Client: My target is an anti-sigma factor antagonist from Thermomonosporaceae: MHDNTTRASLFGRSIRGHTVLTISGELDMATTAVLRDRVAAALEDRAMPVIIDLSRVSFCDASGLRMLVAVRRRADAYGCTVALAAPRPNVRKLLRITGLDQVFPIYPTLAQAMPGRVDACGPAVA

My starting design is a 93-residue minibinder: PKPGEKRYQLFLTIGGKTIEVVIGEEGAKLAEEIEKQFPEVTLTAEELEEPENYTDKQSGPEFLEVLEILSDDDVEKVLSISIILYEADEKNN

The predicted pose of the binder on its target:
Amino acid sequence: MHDNTTRASLFGRSIRGHTVLTISGELDMATTAVLRDRVAAALEDRAMPVIIDLSRVSFCDASGLRMLVAVRRRADAYGCTVALAAPRPNVRKLLRITGLDQVFPIYPTLAQAMPGRVDACGPAVA
Amino acid sequence: PKPGEKRYQLFLTIGGKTIEVVIGEEGAKLAEEIEKQFPEVTLTAEELEEPENYTDKQSGPEFLEVLEILSDDDVEKVLSISIILYEADEKNN
């Protein structure tokens, strides 16, 4: 497979007063270099809490985790919080072993990260 | 950590800042090799006397403060090293 296109993509939208950034694919050194600028553009001129939807991320390494830290740092400059939603088990493990689970609020689903709905079933799960 | 297993306090120094991590024996054995891969990093390990009283997790607020100050490249190195160390210890347990 050629790498002339990104193995990762980003889709941004506003939902219930949150900036939701959905990332798909693989987060490594090559893809995060491209995604960083797109994330920065998505955050520009916004003062809304940020949720990074990780539900479609199949692979992540230290470069991917660094990008999450960089997004948090940039959002902090705008006075905005960053939460993570729906990391798959492999990504959740990396967040735990690096201690980033103490840096980011992490929710099992995107819906749970946006508490504008009362119909979240049961208690939050890890 | 399991009873009877050694634990080490690792001091990771990068960019003039020090991060403290509790790791197992296999991770501690990799310190010299990691310093060769990351020449700007210094790793010092100290065996803990009562390993049952420690977890293999990073400090909370102090860790965040260091991550806020480090350059992007240094943050990536810290995260890479953390993954290497914990995966080494996980394979032996």

How does it sit?

Consultant: All structures and outcomes here are computed predictions, with no laboratory measurement behind them. The binder lies against a mostly helical site. Its helix 3 sets V75, L79 and I83 on a largely nonpolar patch that includes target L65, V69, L94 and L100, while binder D72, E76 and E90 form salt bridges with target R73, R66 and K93, respectively. Binder helix 2 and the preceding loop cover the target around G99, Q102 and V103.

Client: Which binds more tightly, the S80->H variant or this starting baseline?

Consultant: Neither; they are predicted to be equivalent, so the baseline stays. Binder S80, in helix 3, only grazes target A62. The larger histidine rests against it, but the added contact brings no evident benefit.

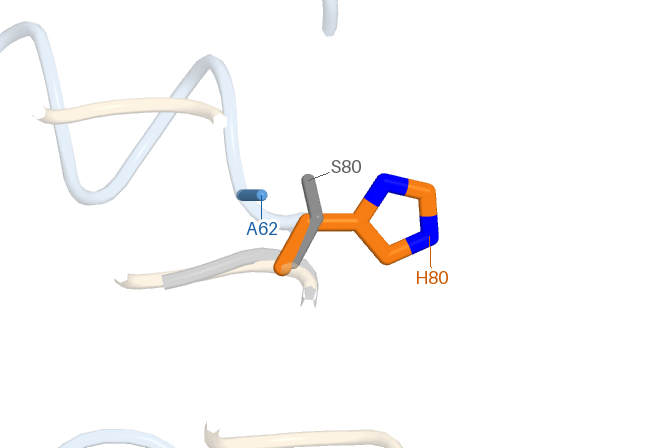
S80->H beside target A62, with the old side chain gray, the new one orange and the target blue. These views use one predicted model apiece and draw its polar contacts as dashes; the text goes by what most predictions agree on, which may be fewer bonds.

Client: Could L64->E with E76->I weaken the interaction?

Consultant: Yes, weaker binding is predicted, and neither edit is kept. In helix 2, binder E64 still touches target V103 and adds a salt bridge to target R72. In helix 3, isoleucine gives up binder E76's hydrogen bond to target S63 and salt bridge to target R66, although binder D72 picks up that arginine. Those polar losses may outweigh the gains, but the pair does not separate the edits.

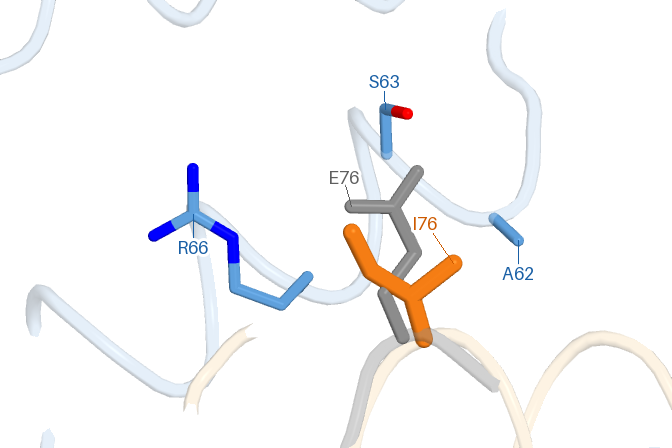
E76->I with target A62, S63 and R66.

Client: After K57->A and V75->I, does the binder attach better?

Consultant: No, it is modelled to attach about as before, so the baseline stands. Alanine removes the binder loop's salt bridge to target D101. Binder V75 sits against target R66 and V69, whereas isoleucine only skims them and target R73. Binder D72 gains a bridge to target R66, and binder L67 loses its backbone hydrogen bond to target R73. These changes may be minor or may offset one another.

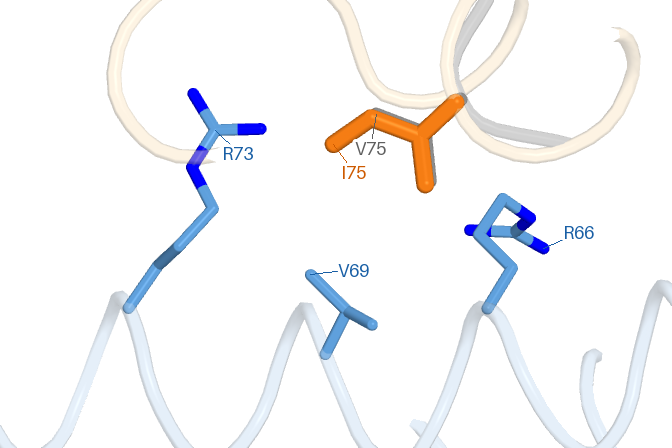
V75->I with target R66, V69 and R73.

Client: Should I prioritize F63->Y with L70->D?

Consultant: No, predicted binding falls, so leave both out. The ring at binder position 63, now carrying a hydroxyl, shifts from target T98 and G99 to Q102. Binder loop position 70 loses its backbone hydrogen bond to target R73, which bonds to binder V66 and I69 instead, and binder L64 leaves target V103. Either edit could be unsettling helix 2.

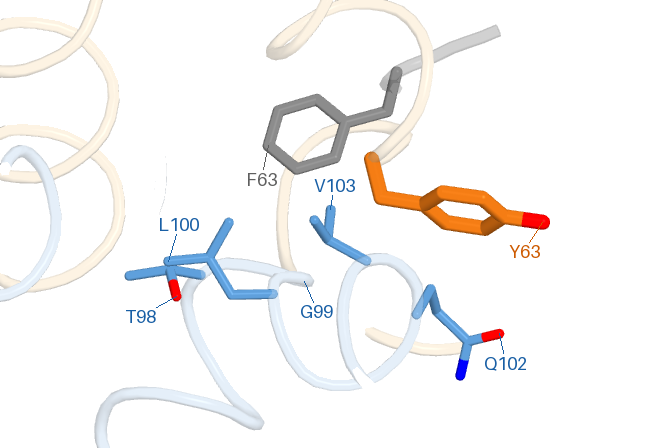
F63->Y with target T98, G99, L100, Q102 and V103.

Client: Compare the variant carrying S59->F and L64->K with the baseline. Which binds more tightly?

Consultant: The variant is predicted to, and it becomes the baseline. Binder S59 hardly reaches target Q102, but phenylalanine lies across target T98 and G99, and nearby binder K57 gains contact with target I97. Binder K64 keeps the contact with target V103, though close to the like charge of target R72. Better loop packing is a plausible reason, but neither edit can be credited alone.

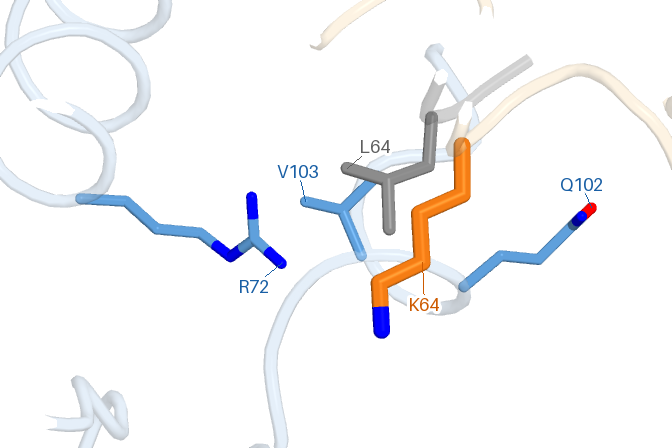
L64->K with target R72, Q102 and V103.

Client: Could L79->F with I83->W weaken the interaction?

Consultant: Yes, the predicted loss is large, and both are dropped. Binder F79 keeps leucine's contacts with target L65, R66, T98 and L100, adding A62 and V69. Binder W83 keeps target L94 but trades A62 and T98 for D61. I infer that this patch suits the smaller aliphatic pair better than two bulky rings: touching more residues need not mean fitting better.

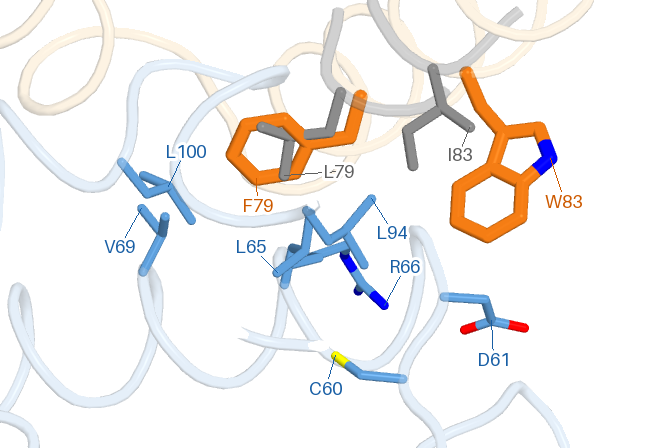
L79->F and I83->W with target C60, D61, L65, R66, V69, L94 and L100.

Client: Does the binder attach better after V75->E?

Consultant: No, it is expected to attach far less well, so valine stays. Binder V75 rests on target V69. The variant cannot be placed reliably on the target, so its contacts are unknown. A likely difficulty is the cost of stripping water from a charged group to put it against a nonpolar side chain.

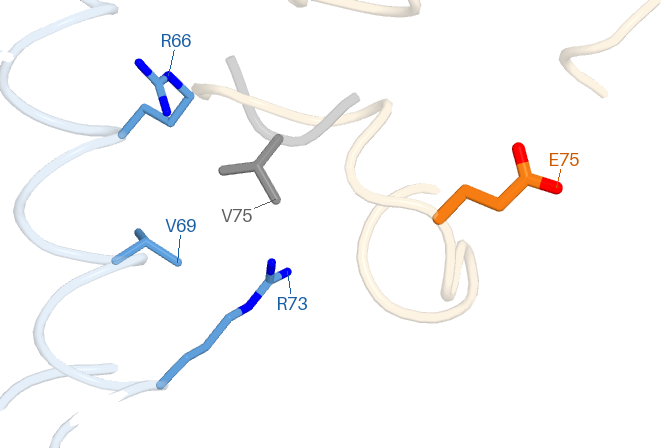
V75->E laid onto the baseline's pose, with target R66, V69 and R73.

Client: Should I prioritize E68->K when choosing binders to make?

Consultant: There is no particular reason to; computed binding is about unchanged, and E68 stays. This helix 2 glutamate bridges to target R72 but lies near acidic target D76. Lysine removes both the attraction and the repulsion, and puts its own positive charge near that arginine. Binder F59 gains target Q102 while binder F63 loses target T98. The salt bridge appears dispensable.

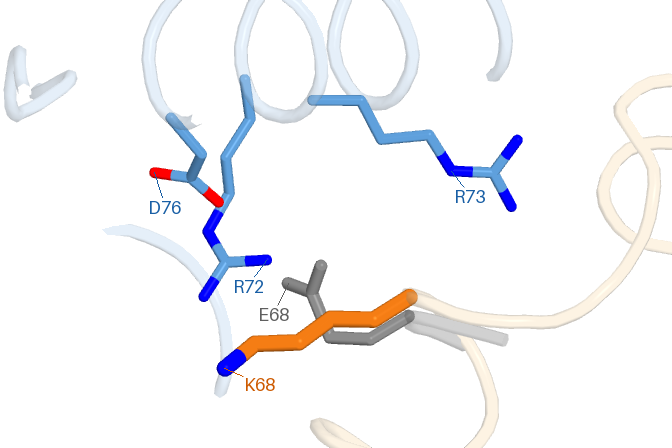
E68->K with target R72, R73 and D76.

Client: Which holds the target more tightly, the baseline or a variant with T55->E and D72->E?

Consultant: The predictions favor the variant, so both edits carry forward. Binder loop position 55 has no lasting target contact before or after. In helix 3, binder D72 pairs with target R73, whereas E72 bridges to target R36 and R66 and leans on the latter. Glutamate's extra methylene may give it the reach, though a contribution from binder E55 cannot be excluded.

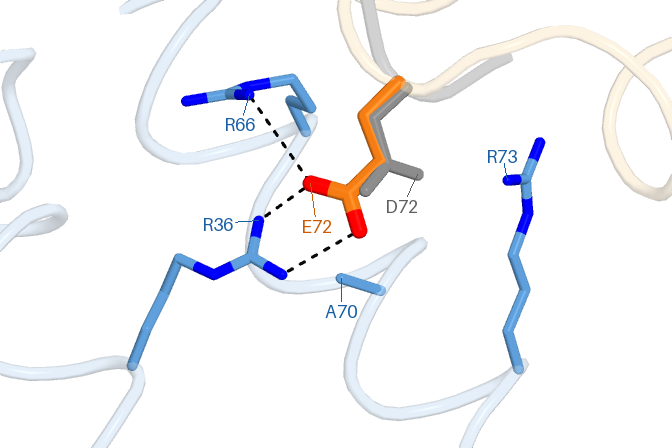
D72->E with target R36, R66, A70 and R73.

Client: Could S80->I weaken the interaction?

Consultant: That is unlikely; predicted binding stays similar, and the baseline keeps serine. Isoleucine turns a glancing touch on target A62 into packing, as histidine does. Since neither makes a difference, binder position 80 seems tolerant and peripheral.

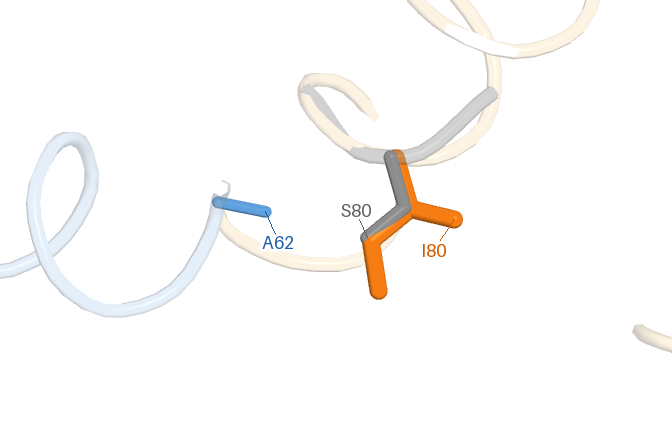
S80->I with target A62.

Client: With L70->W and I83->F, does the binder attach better than before?

Consultant: No, modelled attachment is far weaker, and neither edit stays. Binder position 70 keeps its backbone hydrogen bond to target R73. Binder F83 spreads beyond target L94 and T98 to D61, A62, L65 and I97. Binder L67 and Y86 also gain contacts, but binder E76 stops packing against target A62 and S63. The ring at 83 may push helix 3 out of position, although the tryptophan could also be responsible.

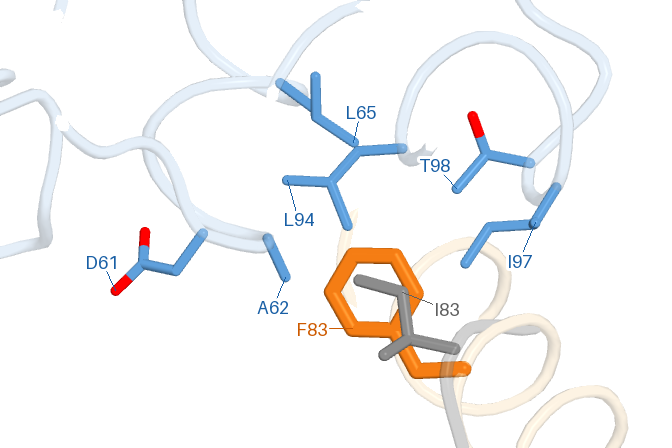
I83->F with target D61, A62, L65, L94, I97 and T98.

Client: Does Q58->W with K64->M deserve priority?

Consultant: No, predicted binding falls sharply, so the baseline holds. Binder loop residue 58 moves from target I97 to G99. Binder M64 keeps contact with target V103 and removes the like charge near target R72, which would ordinarily seem helpful. The bulky tryptophan might disturb the loop, but the contacts do not explain so large a loss.

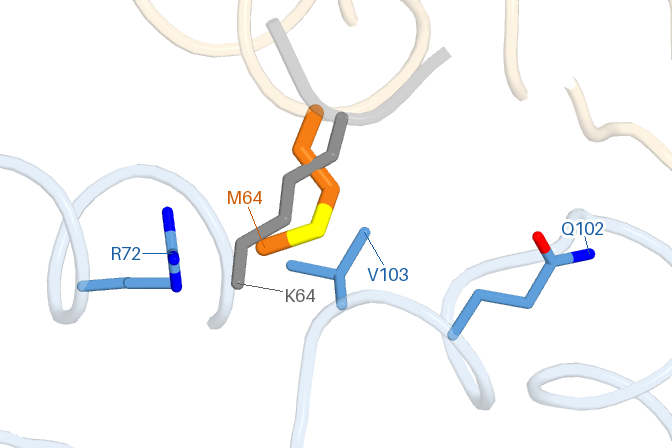
K64->M with target R72, Q102 and V103.

Client: Between the E76->N variant and the baseline, which binds more tightly?

Consultant: The baseline, by a wide predicted margin, so E76 stays. This binder glutamate lies against target A62, S63 and R66, hydrogen bonding to the serine and bridging to the arginine. Shorter, neutral asparagine retains only packing against target R66, and binder E72 loses its bridge there too. Both length and charge probably matter, which also fits the variant containing E76->I.

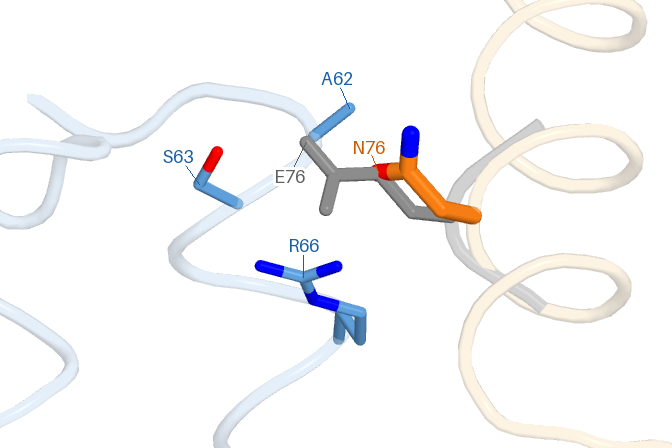
E76->N with target A62, S63 and R66.

Client: Could F63->W loosen the hold on the target?

Consultant: Probably not; the hold is expected to stay similar, and F63 remains. In binder helix 2, phenylalanine covers target T98, G99 and V103. Tryptophan keeps G99 and hydrogen bonds to the backbone of target T98. Binder L67 takes up target V103, while binder E72 loses its bridge to target R66. It looks like an even trade.

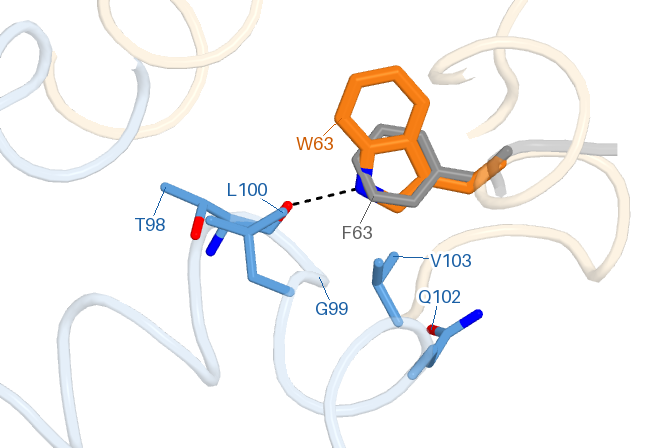
F63->W with target T98, G99, L100, Q102 and V103.

Client: Does I69->S make the binder attach better?

Consultant: Yes, better attachment is predicted, and the edit joins the baseline. In binder helix 2, both isoleucine and serine only brush target R73, so direct contacts do not explain it. Elsewhere, binder F59 gains target I97 and binder I83 gains target A62. The smaller polar residue may let the binder settle differently.

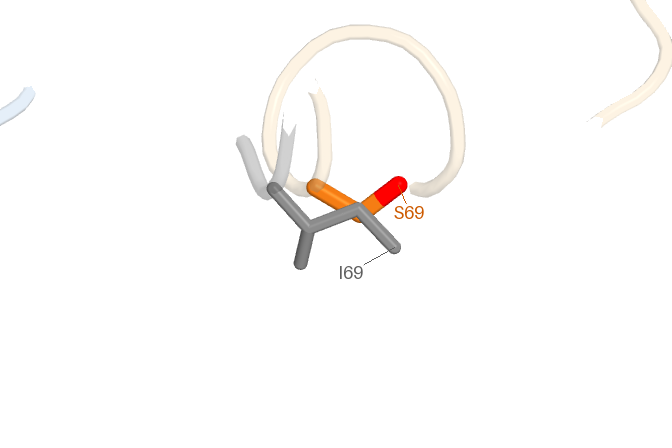
I69->S, with no target residue close enough to be drawn.

Client: Should I put K57->S high on my list?

Consultant: Yes, predicted binding rises, and the edit is kept. Both lysine and serine at this binder loop position rest against target I97, so the contacts leave the gain unexplained. Removing a positive charge near target R96 might help, but that is conjecture, and alanine here, paired with V75->I, brings no gain.

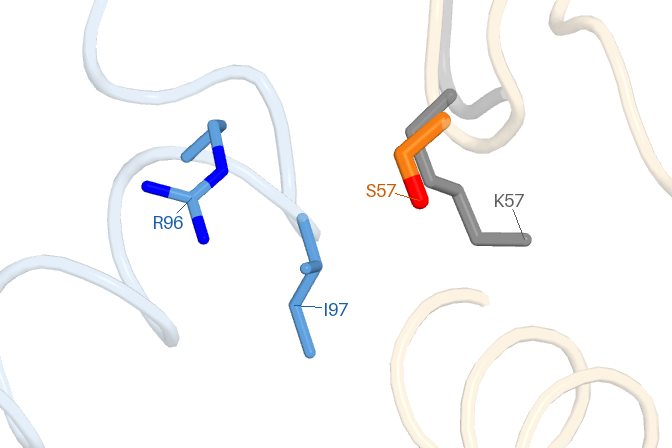
K57->S with target R96 and I97.

Client: Which design ranks best overall?

Consultant: The one carrying T55->E, K57->S, S59->F, L64->K, I69->S and D72->E. It is predicted to bind far better than the start, with a confidently modelled interface. Its sequence is: PKPGEKRYQLFLTIGGKTIEVVIGEEGAKLAEEIEKQFPEVTLTAEELEEPENYEDSQFGPEFKEVLESLSEDDVEKVLSISIILYEADEKNN

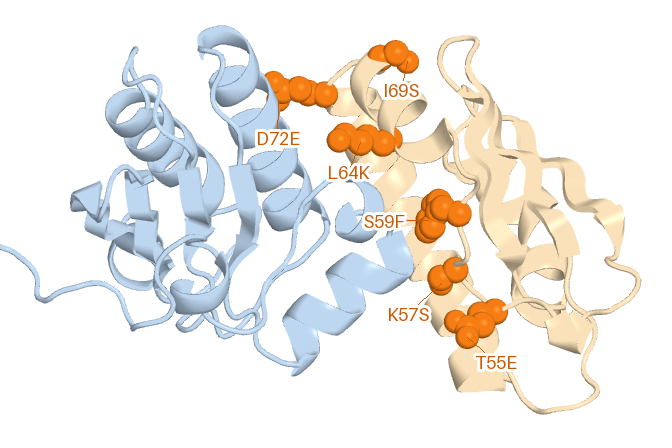
The whole final complex, with the target pale blue, the binder pale orange and side chains that differ from the start as orange spheres.

Client: What does this target want from a binder?

Consultant: The predictions favor a helix with moderately sized aliphatic side chains, binder V75, L79 and I83, on the patch around target V69, L94 and T98. Beside them they favor acidic residues facing the target's arginines: above all binder E76, reaching target S63 and R66, and probably binder E72, reaching target R36 and R66.

Over target T98 and G99, the favored design places aromatic binder F59 and F63, with tryptophan tolerated at 63. Serine is favored at binder positions 57 and 69, for reasons that remain unclear, while 68 and 80 accept the replacements tried.

The predictions argue most clearly against glutamate at binder position 75 and against giving up E76. Larger rings at binder positions 58, 79 and 83, tyrosine at 63, glutamate or methionine at 64 and replacements for L70 also call for caution, though that evidence comes only from paired edits.